The target was 8-oxo-dGTP diphosphatase from Betaproteobacteria.

Target sequence: MNASFDPSDSRALTRVAVVIIERIVNDRYEVLFAQRPAGKAYAGYWEFPGGKIEANESLQDASIREIEEELGIQIASVHPLTTERFSYPHAHVELCFVTTRDWQGEPQSREGQAFSWQDPTDIQLQPLLPALLNESSTVLRGVRARALQET

Starting minibinder sequence: MKLKLDENMSDKEVVDSVYDFFKNNGIFIEKEWLEKNVDDIKEYLGEEIPLEDLAFHLYFLTI

Predicted structure:
């Protein structure tokens, strides 16, 4: 992703929580991908779940709310992984990537999405969301580094 | 890779141009979704838009 950001741009940032739900199963580190459902832009593409942070809402509260709405699981806490900001003529945005291992429940398809647990060093899913999860992706590099620390 | 959207394009011409541009670059977005969101895409009329910029804009329309 090209992280082109103009700090002189006075527009309010649209902030987005992107939640990397982690687990360890049989000593394997995995993260949860969600497939965008039919009828939406990028239908069929795999991504990390999340959504816009609302006015007067913290990143943690947004992460909890979005994941419960989309997947029906309860997150107790999140930890910042990375933040990407960019300014285009038509978008002034901050993507806040967080991780969580402190969650309960089983993912449920509440919005028609499929989901899949993946080892981030050997992702078997195609296609991945091209705007965020391409070969240059900072977030995928960060998640892969976390996977390597678990081995 | 850039797409030029001529200032006088109709809604259909914009949708078809964006659809073909993405398809030619290995990205699929349903035409029905593009039609529903064509007014936001028309903010690019008269511009040349890099693939990456347009892809991000359409992603953000969905958040």

All structures and effects on binding described here were predicted by computation, and none was measured.

## Mutant 1: F28->Y

The edit F28->Y added a hydroxyl to a binder loop residue whose backbone hydrogen-bonded to target Y45. The modelled interaction was essentially unchanged, and the starting design remained the template for further edits. The tyrosine kept the same bond, which presumably depended little on the side chain.

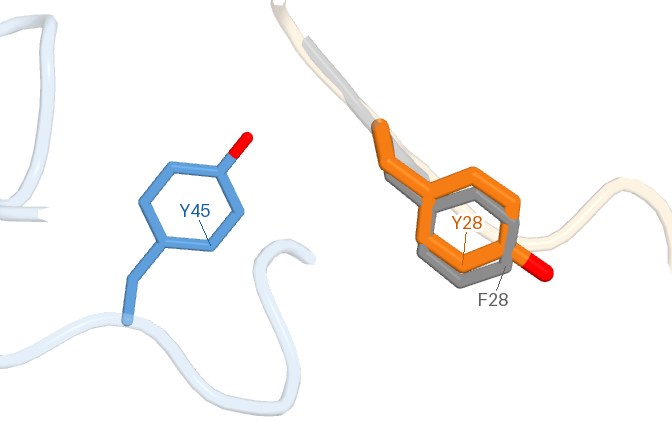
The F28->Y edit beside target Y45, with the old side chain in gray, the new one in orange and the target in blue. Dashes in these pictures mark polar contacts in a single prediction; a bond that most other predictions lack is treated as absent in the text.

## Mutant 2: I29->W

In the same loop, I29->W replaced an isoleucine resting against target A41 and Y42. This was predicted to impair binding severely. No reliable bound arrangement emerged, possibly because the indole was too bulky for the site.

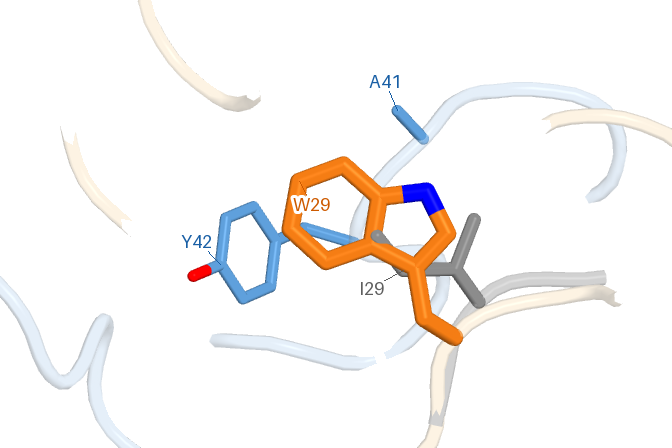
The I29->W edit with target A41 and Y42.

## Mutant 3: E30->L/Y44->F/Y59->T

The edits E30->L/Y44->F/Y59->T altered a loop glutamate that grazed target A38, G39 and A43, a helix 2 tyrosine against target H90, and a helix 3 tyrosine against target Y42, L129 and L132. The mutant was far inferior by the score. The binder could not be placed with confidence, and no single edit could be blamed.

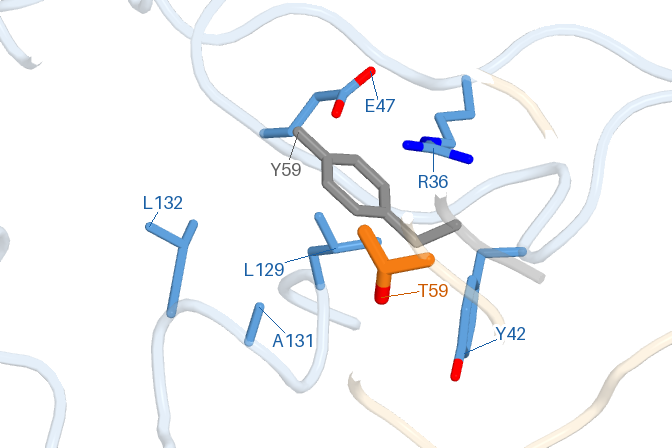
The Y59->T edit among target R36, Y42, E47, L129, A131 and L132.

## Mutant 4: A55->M

On binder helix 3, A55->M lengthened a residue whose backbone hydrogen-bonded to target Y42. The modelled interaction grew stronger, and this mutant became the template. Methionine preserved the bond and reached target P130 and A131, although binder Y59 lost touch with target L132. The longer side chain probably covered nonpolar surface beyond the reach of alanine.

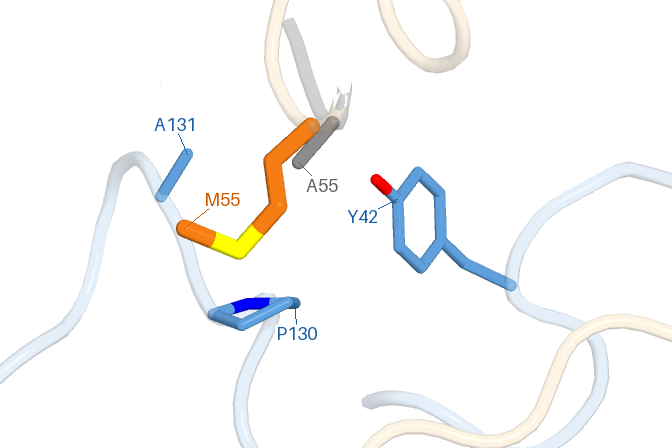
The A55->M edit with target Y42, P130 and A131.

## Mutant 5: Y44->R/F56->M/T62->D

This mutant combined Y44->R/F56->M/T62->D. Binder Y44 had touched target H90, and binder F56, on helix 3, had lain against target F86, Y88 and A131. In the binder's terminal loop, T62 had hydrogen-bonded to target R36 and touched target A41. Together the edits were predicted to improve binding, and all three entered the template.

The arginine hydrogen-bonded to target H90, while the methionine kept its predecessor's partners and added target L132. The aspartate lay against target K40, bonded to the backbone of target A41 and engaged target R36 through its own backbone. A negative charge plausibly suited this basic patch, but the individual contributions were not separated.

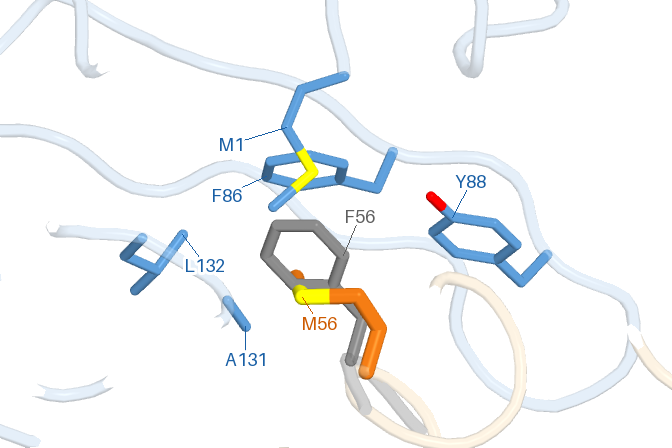
The F56->M edit near target F86, Y88, A131 and L132.

## Mutant 6: D62->W

The edit D62->W put a large aromatic group in place of the aspartate that engaged target R36, K40 and A41. The modelled interaction became much weaker. Tryptophan lay against target V16 and K52 instead, and binder E30 and R44 lost their hydrogen bonds to target G39 and H90, respectively. The new packing apparently could not replace the polar contacts.

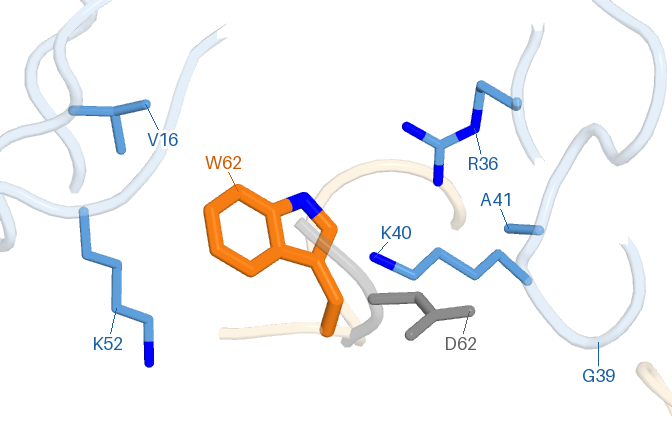
The D62->W edit with target V16, R36, K40, A41 and K52.

## Mutant 7: D62->A

With D62->A, the same aspartate beside target R36, K40 and A41 was trimmed to a methyl side chain. The result was inferior to the template by the score. Alanine touched only target A41, while binder Y59 exchanged target R36 and Y42 for L95. Since a small replacement also fell short, the carboxylate itself probably mattered.

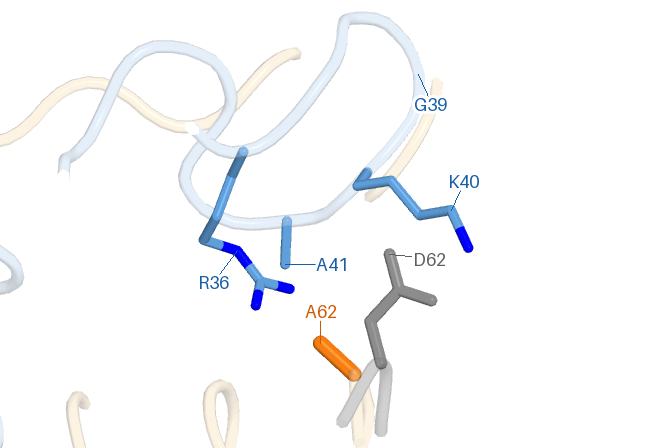
The D62->A edit beside target R36, G39, K40 and A41.

## Mutant 8: D62->Y

The edit D62->Y offered a phenol where the aspartate had met target R36, K40 and A41. It was predicted to impair binding greatly, so the template kept D62. Tyrosine found no stable partner on the target. As with tryptophan, bulk seemed to compound the loss of charge.

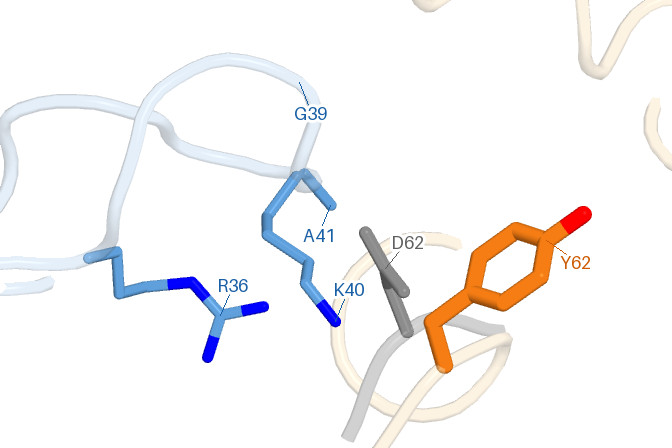
The D62->Y edit beside target R36, G39, K40 and A41.

## Mutant 9: Y59->R

On helix 3, Y59->R replaced a ring lying among target R36, Y42, L129 and L132. The modelled interaction weakened sharply. Arginine formed a salt bridge with target E47, but it lost target L132 and brought its positive charge close to target R36. Repulsion and the missing ring likely outweighed the new ion pair.

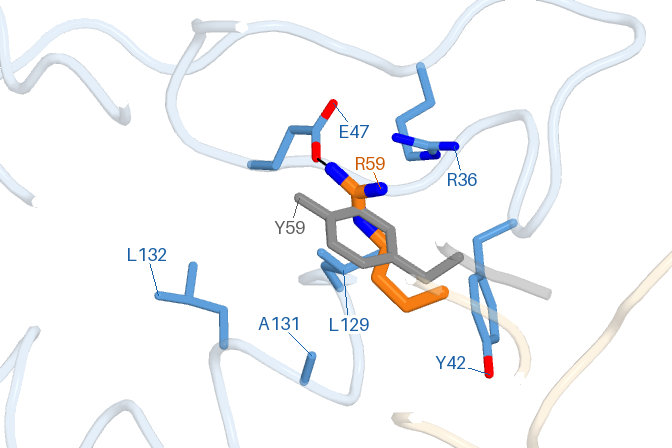
The Y59->R edit among target R36, Y42, E47, L129 and L132.

## Mutant 10: I29->N

The edit I29->N introduced a small amide at a loop position that now touched only target Y42. This mutant was superior by the score and became the template. Asparagine stayed against target Y42 and added a hydrogen bond to its backbone, while binder Y59 gained one to target E47. Although some packing was lost elsewhere, a compact polar group apparently suited this site better than isoleucine or tryptophan.

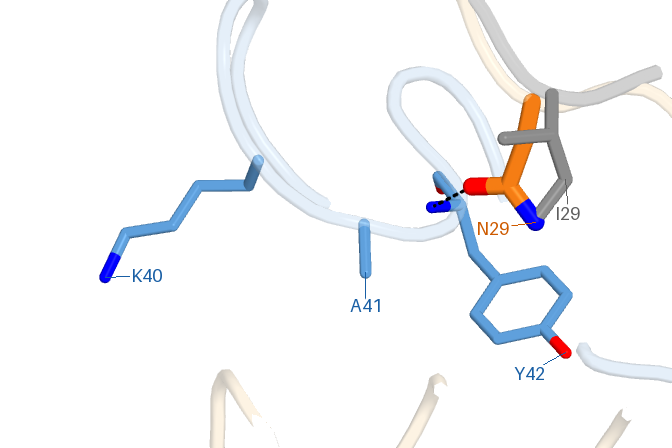
The I29->N edit with target K40, A41 and Y42.

## Mutant 11: M56->G

The edit M56->G removed the side chain that covered target F86, Y88 and A131. Binding was predicted to be badly impaired, and no dependable complex was obtained. Glycine probably left this hydrophobic patch unfilled and may also have destabilized helix 3.

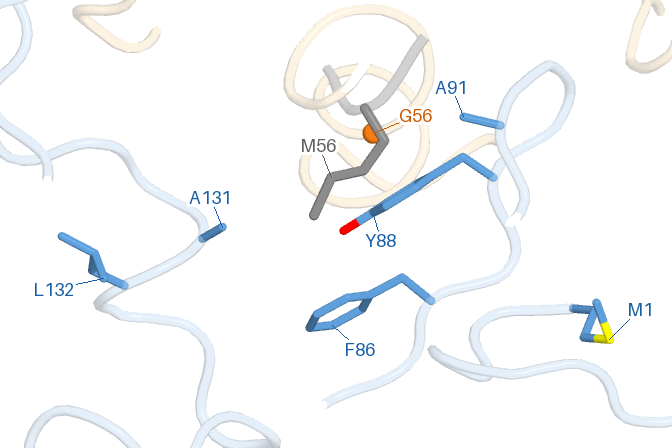
The M56->G edit near target F86, Y88, A91, A131 and L132.

## Mutant 12: E30->L

Here E30->L was made alone, at a loop glutamate that hydrogen-bonded to the backbone of target G39 and touched target A43. The mutant proved far inferior by the score. Leucine settled against target A41 and Y42, and binder N29 lost its hold on target Y42. The glutamate may therefore have anchored the loop and positioned its neighbour.

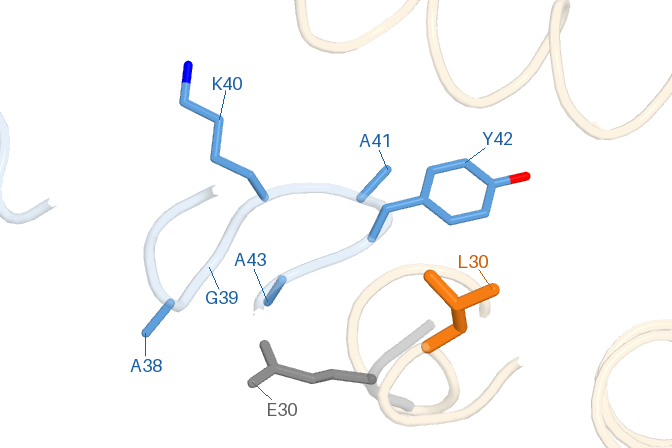
The E30->L edit along the target loop from A38 to A43.

## Mutant 13: F22->V

On binder helix 1, F22->V shrank a residue that only brushed target Y42. The modelled interaction became far weaker. Valine made no lasting target contact, and binder E52 and Y59 lost packing against target Y88 and L132, respectively, although binder D62 gained a salt bridge to target R36. These shifts hardly explained so large an effect; the ring may have supported the binder's own fold.

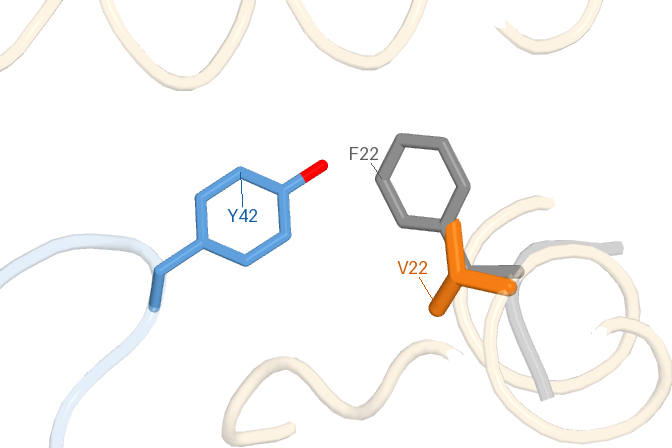
The F22->V edit with target Y42.

## Mutant 14: N29->I/D53->Y/Y59->M

The edits N29->I/D53->Y/Y59->M replaced the loop asparagine bonded to target Y42, a helix 3 aspartate against target Y88 and P89, and the tyrosine that contacted target R36, Y42, E47, L129 and L132. The combination was predicted to impair binding heavily. Isoleucine lost the backbone hydrogen bond, the new tyrosine touched only target Y88, and methionine met target Y42, L129 and A131 without bonding to E47. The lost hydrogen bonds plausibly contributed, though each edit's share was unresolved.

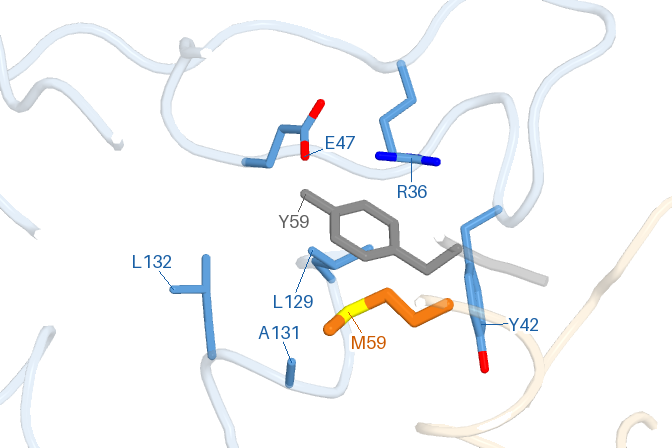
The Y59->M edit among target R36, Y42, E47, L129, A131 and L132.

## Mutant 15: L54->M

The edit L54->M exchanged hydrophobic side chains at a helix 3 position in marginal contact with target Y42. The mutant was about level by the score, and the template was retained. Methionine remained just as peripheral, and gains and losses elsewhere in the interface seemingly cancelled.

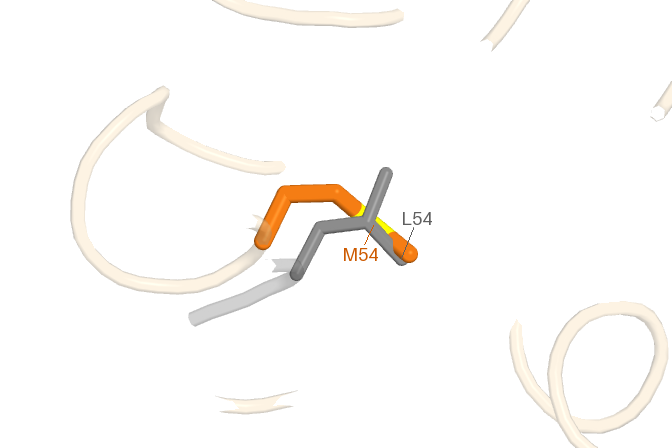
The L54->M edit, with no target residue near enough to be drawn.

## Mutant 16: F22->R

With F22->R, a charged side chain replaced the helix 1 ring that skimmed target Y42. The modelled interaction was much weaker, and the binder had no well-defined placement. As with valine, disturbed packing within the binder seemed a likelier cause than the loss of so slight a contact.

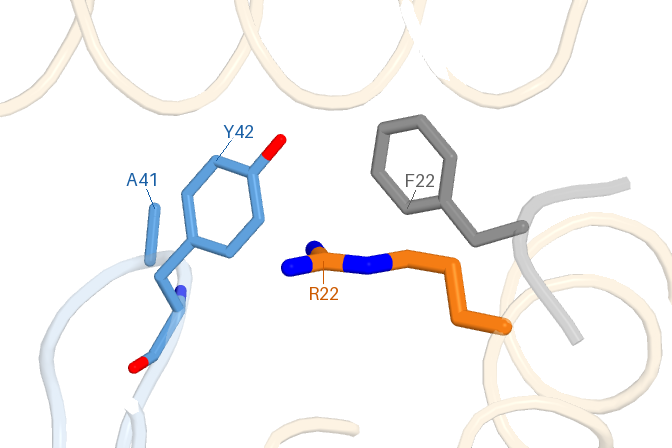
The F22->R edit near target A41 and Y42.

## The resulting design and the target's preferences

Mutant 10 was the best design overall. It carried I29->N/Y44->R/A55->M/F56->M/T62->D, had a confidently predicted interface and was far superior to the starting design by the score.

Final sequence: MKLKLDENMSDKEVVDSVYDFFKNNGIFNEKEWLEKNVDDIKERLGEEIPLEDLMMHLYFLDI

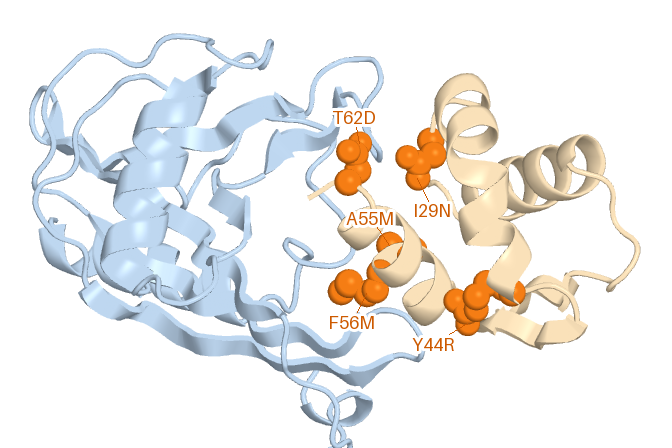
The final complex, with the target in pale blue, the binder in pale orange and the side chains that differ from the start as orange spheres.

The predictions favored a binder with substantial side chains along helix 3. These were methionine at 55 against target P130 and A131, a large hydrophobic residue at 56 against target F86 and Y88, and tyrosine at 59, which combined packing with a hydrogen bond to target E47. Binder W33, H57, F60 and I63 also lined the interface but were never varied, and arginine at 44 was not tested alone.

Along target residues R36 to A43, the predictions favored polar partners: asparagine at binder position 29 and glutamate at 30 to bond with the target backbone, and aspartate at 62, which formed a salt bridge with target K40 in the final model. They also favored keeping binder F22, probably for structural support, and tolerated conservative edits at 28 and 54. They disfavored tryptophan at binder position 29, leucine at 30, glycine at 56, a positive charge at 59 beside target R36, and replacement of the aspartate at 62 by alanine or, especially, an aromatic residue.